# Designing a minibinder against EspC

The target is the excreted virulence factor EspC (Type VII ESX diderm) from Glycomyces.

Target sequence: MGGRKIDTEEMRDVADNAVSVVVDLYYDLVNDTADAGLVRDEAFSDANGSVHSFGSSWDQCFKLFYNCLYETSAASEAYQKALKKVADDAEDDEAMFESSFDEARDDELGSDYTTVEDQVKDQGIDPQTDDAYDLEEAPNPYEDELS

Starting binder: DSFFSRRLARILKELVDEVIEDGNPEELEALEDFLEFALRVITIVFGDDLKDLIDEIEDLIDELRRYR

In silico complex, binder last:
């Protein structure tokens, strides 16, 4: 592998102007999905307001989708922060980028959040099988009191 | 993420089958609306990396539309 030449000014420009657009979009998508989740029981309730028997399957589907989107949004912000840190430190160090990304991602996800991957492993679910699992739903970043 | 795509597709197929079996028009419409939203999000965020999942969701939407 040849050495990489880093143009720190261009790297910062990418982080601030291109990656920022993606980060903002993903954050908006997380908020929109969380809002849809707040009314998910209403959409699948019977005339008495009770959730239909397939409500558990719906809840699992929503949680999987939302948690993965939440993790992806956190990763996009971590990517932006890691690019800025590499540009600020004027370093050409892939390991520093990866550790900065990992730290920022963990910080953005929150110390109490367990990823989909870790929850699946903790429940002993084999990705090749259809074991039932009950994910804990990721925080709603739109509502501070939900954290 | 291949775990995400395989698991989501499987859960969605089961959910669609249950909603079709139940036959409630409001549930059919709500599920279709969610799948269209999820399709848009997955296309924007993951693109071609999850093309098989996108195709599966499109098929599920088409299936739901046949029962409306």
């Amino acid at each position: 592998m040849g050495g990489r030449k880093i143009d720190t000014e261009e790297m910062r420009d990418v982080a601030d102007n291109a990656v920022s657009v993606v980060v903002d979009l993903y954050y908006d998508l997380v908020n929109d999905t969380a809002d849809a989740g707040l009314v998910r029981d209403e959409a699948f309730s019977d005339a008495n307001g009770s959730v239909h028997s397939f409500g558990s399957s719906w809840d699992q589907c929503f949680k999987l989708f939302y948690n993965c989107l939440y993790e992806t949004s956190a990763a996009s912000e971590a990517y932006q922060k890691a690019l800025k840190k590499v540009a600020d430190d004027a370093e050409d160090d892939e390991a520093m980028f990866e550790s900065s990304f990992d730290e920022a991602r963990d910080d953005e996800l929150g110390s109490d959040y367990t990823t989909v991957e870790d929850q699946v492993k903790d429940q002993g679910i084999d990705p090749q099988t259809d074991d039932a699992y009950d994910l804990e739903e990721a925080p709603n970043p739109y509502e501070d009191e939900l954290s | 993420d291949s775990f995400f795509s395989r698991r989501l597709a499987r859960i969605l197929k089961e959910l669609v089958d249950e909603v079709i079996e139940d036959g409630n028009p409001e549930e059919l419409e709500a599920l279709e609306d969610f799948l269209e939203f999820a399709l848009r999000v997955i296309t924007i965020v993951f693109g071609d990396d999850l093309k098989d999942l996108i195709d599966e969701i499109e098929d599920l939407i088409d299936e739901l539309r046949r029962y409306r």

All structures here were computed, and every statement about binding is a prediction from a modelled interface, not a measurement.

## Helix 2 and its neighbours

The first design put methionine in place of the binder's Ile44, which lay against target Leu25 from helix 2. The prediction was no change from the reference, the best design so far and initially the starting binder. Methionine reached target Leu29 as well as Leu25, but the added contact brought no evident benefit, and isoleucine stayed.

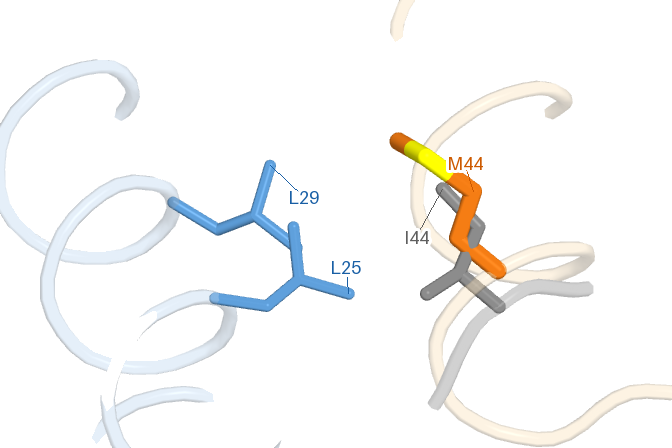
Methionine in place of Ile44 beside target Leu25 and Leu29, with the old side chain gray, the new one orange and target residues blue. The close-ups each come from a single predicted structure, whose polar contacts are dashed; the text follows the consensus of the predictions, so the two can differ.

Next came tryptophan in place of Ile11, which touched target Cys61 from helix 1, and isoleucine in place of Ala38, which touched target Phe65 from helix 2. Predicted affinity was neither gained nor lost. The complex could not be modelled reliably, so how the larger side chains fitted remained unknown. Neither was kept.

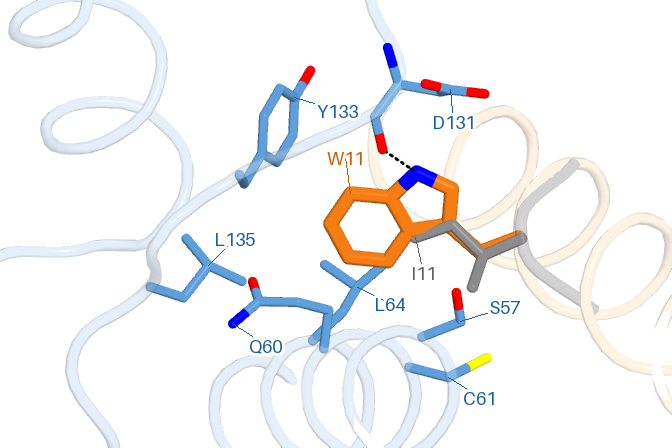
Tryptophan in place of Ile11, with target Ser57, Cys61, Leu64 and Tyr133.

Glycine in place of Ala38 was then tried alone, at the same contact with target Phe65. Predicted affinity was lower than the reference's, and alanine stayed. No trustworthy structure emerged, but glycine lacks alanine's methyl group and tends to destabilize helices, either of which could have mattered.

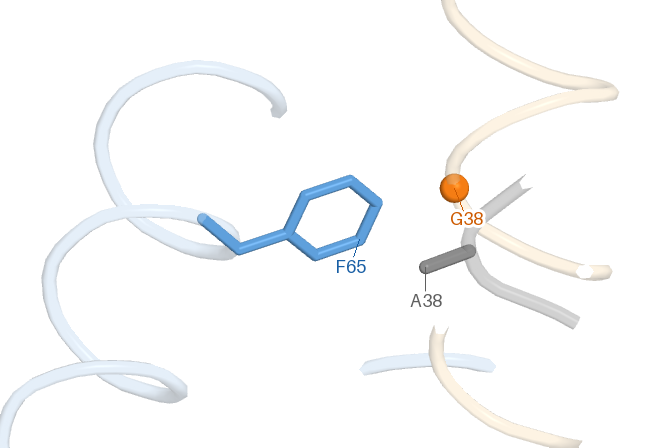
Glycine in place of Ala38, with target Phe65.

Another design had serine in place of Glu27 and threonine in place of Phe46. The glutamate had touched target Phe44, His52 and Phe54, hydrogen-bonding to the histidine, while the phenylalanine met target Thr72. This binder was predicted to match the reference and was not adopted. Ser27 kept both target phenylalanines but lost His52, and Thr46 found no lasting partner. The lost contacts probably contributed little, although a new one between binder Phe34 and target Phe62 may have compensated.

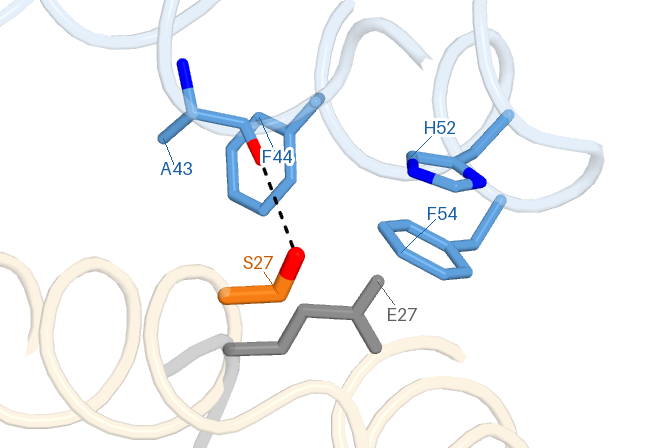
Serine in place of Glu27, with target Phe44, His52 and Phe54.

## Along helix 1

Methionine was put in place of the binder's Phe3, whose ring rested on target Val116, Val120 and Pro127. Predicted binding held steady. Met3 retained only Pro127, suggesting that the valine contacts added little at this stage. The reference kept phenylalanine.

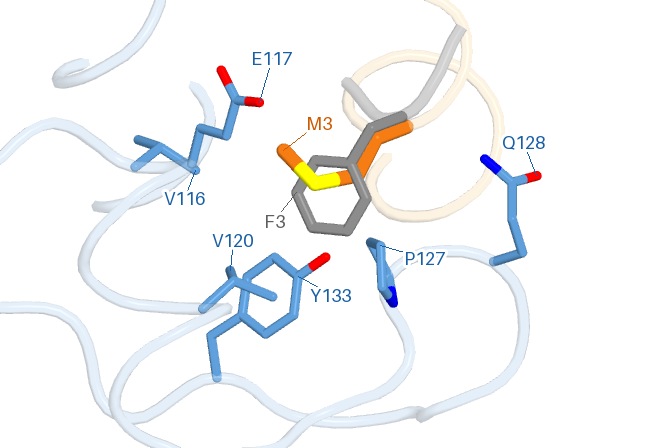
Methionine in place of Phe3, with target Val116, Val120 and Pro127.

The following design combined arginine in place of Leu15, which sat against target Phe54 and Trp58, with tyrosine in place of Phe37, which lay along target Asp32 and Thr33 from helix 2. Carrying both, the binder was predicted to bind worse than the reference and was set aside. Its placement on the target was uncertain. A charge beside aromatic rings may have been costly to bury, but the tyrosine could also have been responsible.

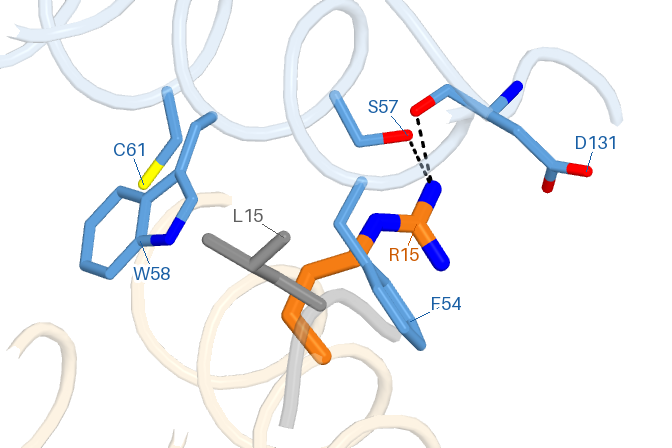
Arginine in place of Leu15, with target Phe54, Ser57, Trp58 and Cys61.

Aspartate in place of Leu15 changed only the residue facing target Phe54 and Trp58. The prediction was a regression from the reference, so leucine stayed. Again the model was too uncertain to give contacts. Both charged replacements had now appeared in poorer designs, consistent with a site that prefers a hydrocarbon side chain.

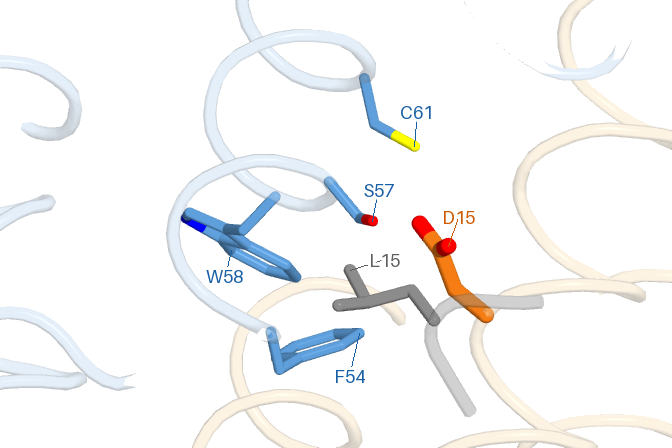
Aspartate in place of Leu15, with target Phe54, Ser57, Trp58 and Cys61.

Glutamine was then put in place of Ile11, the binder residue against target Cys61. A large amount of predicted affinity was gained, and this design became the reference. Gln11 hydrogen-bonded to target Tyr133. Binder Arg10 also bonded to the backbone of target Thr129, while binder Leu15 and Phe34 reached target Cys61 and Phe62, respectively. The amide probably suited this border between a target helix and a polar loop because it could make a bond that isoleucine could not.

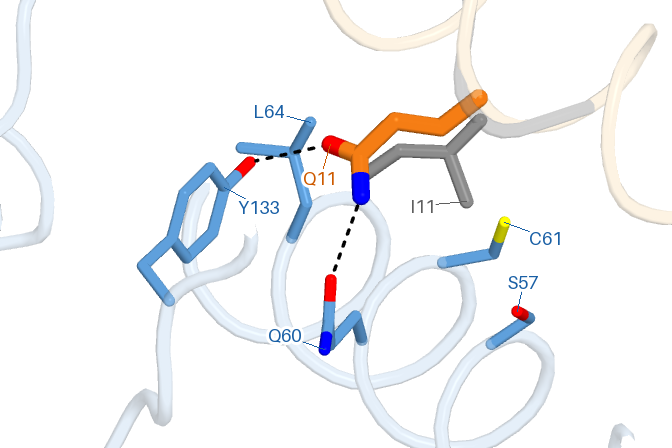
Glutamine in place of Ile11, with target Ser57, Cys61 and Tyr133.

## The target's loops and the ends of helix 2

One design paired glutamine in place of Arg7 with aspartate in place of Glu14. The arginine had touched target Leu64 and Tyr133 and bonded to the backbone of target Thr129 and Asp131. The glutamate had sat near the like charge of target Asp130. Predicted affinity was similar to the reference's, and neither substitution was kept. Gln7 bonded to the backbone of target Asp130 and Ala132, Asp14 had no consistent contact, and binder Arg10 formed a salt bridge with target Asp131. However, binder Gln11 lost its bond to target Tyr133, so gains and losses may have cancelled.

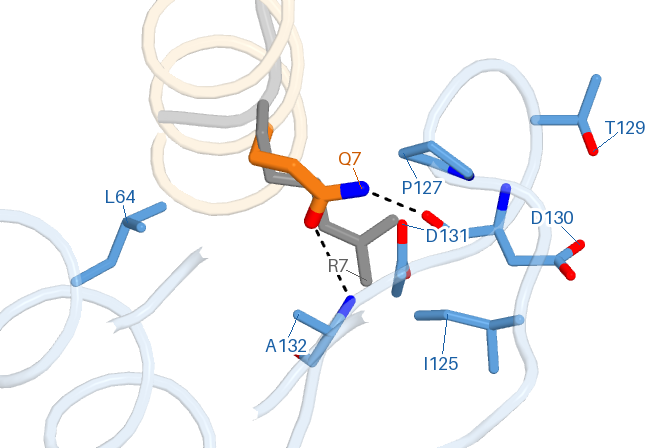
Glutamine in place of Arg7, with target Thr129, Asp130, Asp131 and Ala132.

Tyrosine in place of Arg7, at the same loop, came with aspartate in place of Glu27, which touched target Phe44 and Phe54 and bonded to His52. This binder was predicted to underperform the reference and was dropped. Tyr7 lay against target Leu64, Val120, Pro127 and Ala132 without hydrogen-bonding to the loop. Asp27 lost the His52 bond, and binder Gln11 lost its bond to target Tyr133. Weaker polar anchoring was a plausible cause, though neither substitution could be singled out.

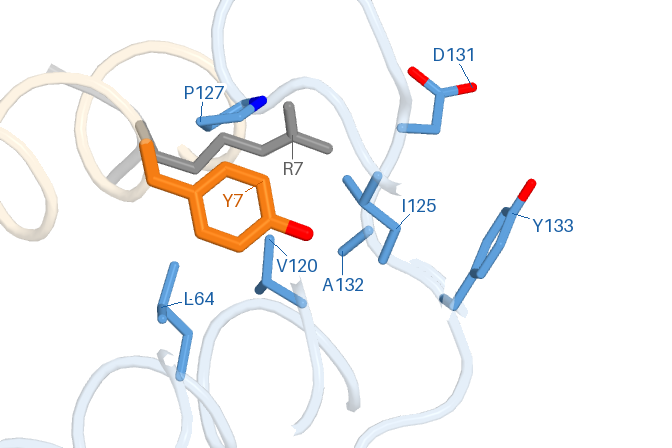
Tyrosine in place of Arg7, with target Leu64, Val120, Pro127 and Ala132.

Aspartate in place of Glu27 was also paired with tryptophan in place of Phe46, which only grazed target Thr72. Predicted binding improved, and both substitutions entered the reference. Asp27 touched only target Phe44, whereas Trp46 spread across target Cys68, Leu69 and Thr72. The broad indole ring plausibly covered surface that phenylalanine had missed, although it was never tested alone.

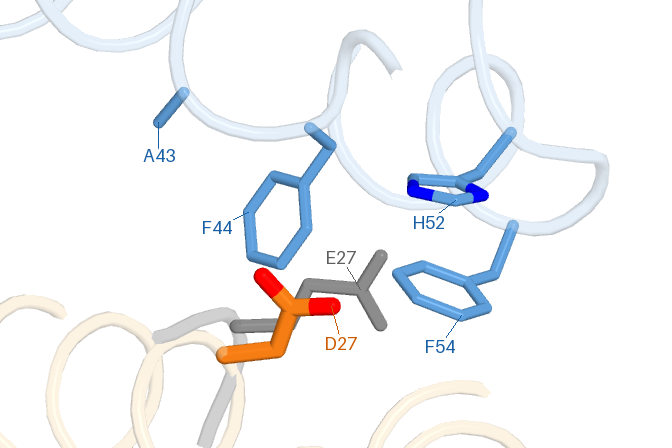
Aspartate in place of Glu27, with target Phe44, His52 and Phe54.

Next were glutamine in place of Asp27, beside target Phe44, and valine in place of Ala38, beside target Phe65. The binder was predicted to bind like the reference, which stayed unchanged. Gln27 regained target Phe54 and Val38 still met Phe65, but binder Phe34 lost its own contact with that ring. Both positions appeared to tolerate modest growth without clear benefit.

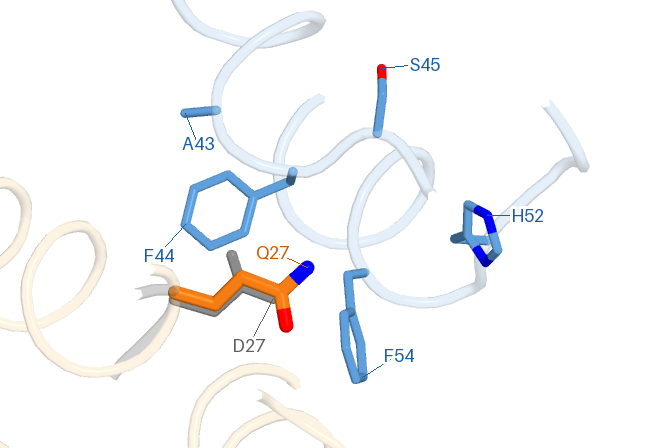
Glutamine in place of Asp27, with target Phe44 and Phe54.

## The surface around target Cys61 and Leu64

Phenylalanine in place of Leu8 was combined with isoleucine in place of Leu15. Leu8 had touched target Cys61, Leu64 and Phe65, and Leu15 had touched target Phe54, Ser57, Trp58 and Cys61. The prediction was an improvement, and this design became the reference. Phe8 kept the same partners, while Ile15 kept all but Phe54. Binder Phe3 gained target Leu64 and Ile125, along with a backbone hydrogen bond to Glu117. The pair may have seated helix 1 more snugly, but their contributions could not be separated.

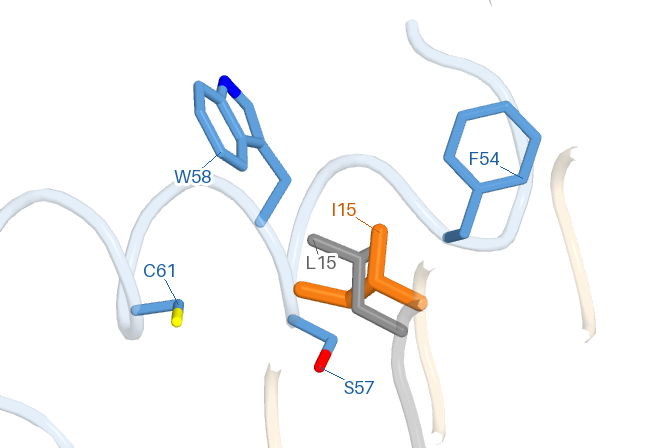
Isoleucine in place of Leu15, with target Phe54, Ser57, Trp58 and Cys61.

Histidine was put in place of the binder's Phe4, which lay on target Leu64, Phe65 and Cys68. Predicted affinity was lost, and phenylalanine stayed. His4 kept Leu64, reached target Val116 and bonded to target Tyr133, but left Phe65 and Cys68. Binder Phe3 lost contacts too. The new hydrogen bond apparently could not make up for the lost nonpolar packing.

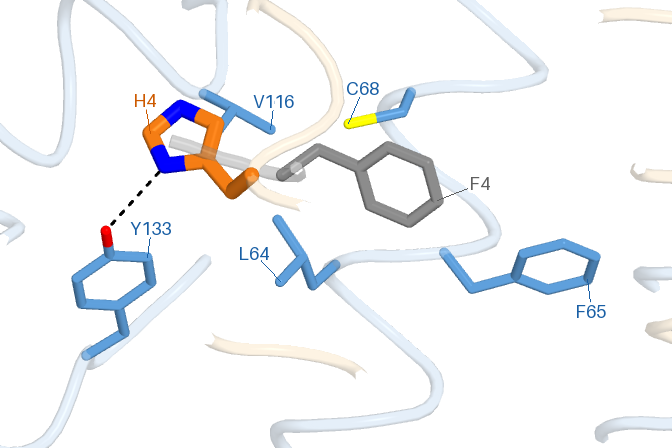
Histidine in place of Phe4, with target Leu64, Phe65, Cys68, Val116 and Tyr133.

Histidine in place of Phe3 and arginine in place of Phe4 changed both neighbours together. Phe3 had nestled among target Leu64, Val116, Val120, Ile125, Pro127 and Tyr133, while Phe4 covered target Leu64, Phe65 and Cys68. Predicted affinity was far lower than the reference's, and both phenylalanines stayed. His3 touched only target Gln128, and Arg4 formed a salt bridge with target Glu71. Binder Gln11 lost its bonds to target Ser57 and Tyr133, suggesting that helix 1 had shifted without its hydrophobic anchors.

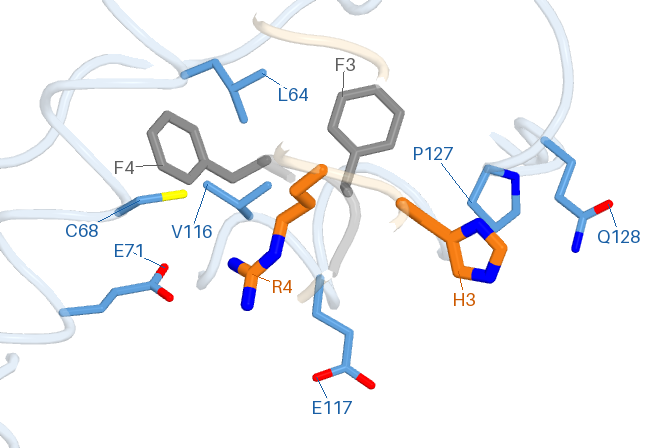
Histidine in place of Phe3 and arginine in place of Phe4, with the old binder laid onto the new pose near target Leu64, Glu71, Val116 and Gln128.

Asparagine in place of Gln11 came with isoleucine in place of Leu12. Both old residues touched target Cys61, and the glutamine also bonded to target Ser57 and Tyr133. This binder was predicted to underperform the reference and was not kept. Both new residues still met Cys61, and Asn11 retained the Tyr133 bond but lost Ser57. The shorter amide may have been unable to span the two partners, though the isoleucine could have contributed.

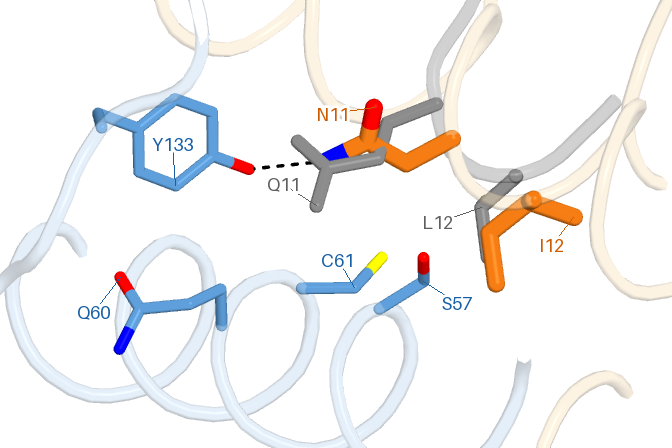
Asparagine in place of Gln11 and isoleucine in place of Leu12, with target Ser57, Cys61 and Tyr133.

Tyrosine was put in place of the binder's Phe8, which sat against target Cys61, Leu64 and Phe65. Predicted binding declined sharply, and phenylalanine stayed. Tyr8 had the same partners, so its contacts did not explain the drop. The hydroxyl may have been buried without a hydrogen-bond partner, or may have nudged the helix, since binder Phe3 lost target Val116 and Glu117.

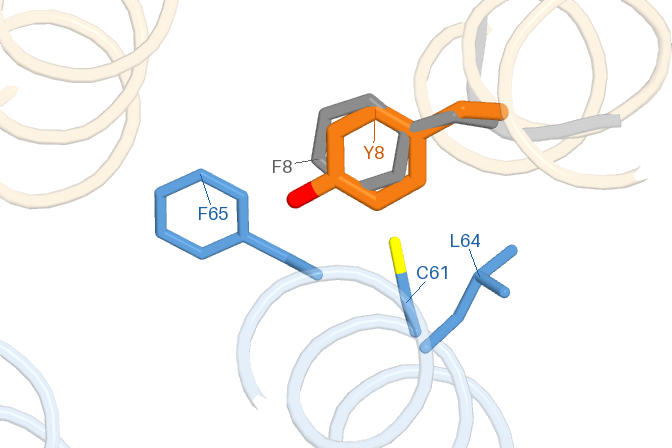
Tyrosine in place of Phe8, with target Cys61, Leu64 and Phe65.

## The whole interface

The best design carried Phe8, Gln11, Ile15, Asp27 and Trp46. It was predicted to bind far better than the starting binder, and its interface was modelled with confidence.

Final binder: DSFFSRRFARQLKEIVDEVIEDGNPEDLEALEDFLEFALRVITIVWGDDLKDLIDEIEDLIDELRRYR

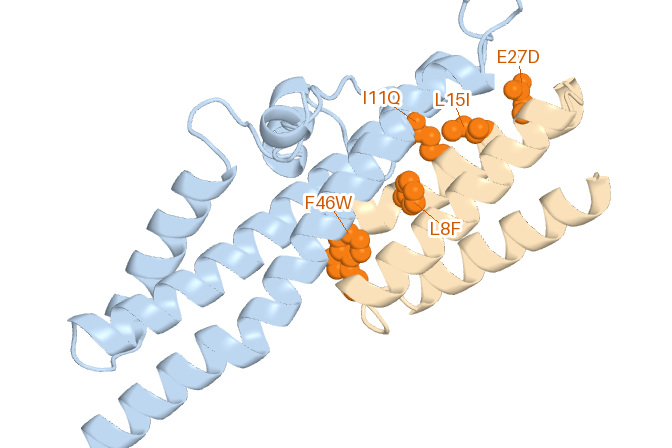
The whole final complex, with the target pale blue, the binder pale orange and side chains that differ from the start as orange spheres.

The predictions favored a hydrophobic face on helix 1, with phenylalanines at binder positions 3, 4 and 8 around target Leu64 and leucine or isoleucine at 15 beside target Trp58. At position 11 they favored glutamine, which reached both target Ser57 and Tyr133 in the final model. Binder Arg7 and Arg10 held the target's acidic loop, although a design with glutamine at 7 fared about as well.

On helix 2, binder Phe34, Ala38, Val41 and Ile42 surrounded target Phe65, and Val45 met target Tyr26, though of these only position 38 was varied. The favored design placed tryptophan at 46 against target Cys68 and Leu69, while positions 27 and 44 seemed more permissive. The predictions argued against polar side chains at 4, a tyrosine hydroxyl at 8, charge at 15 and glycine at 38.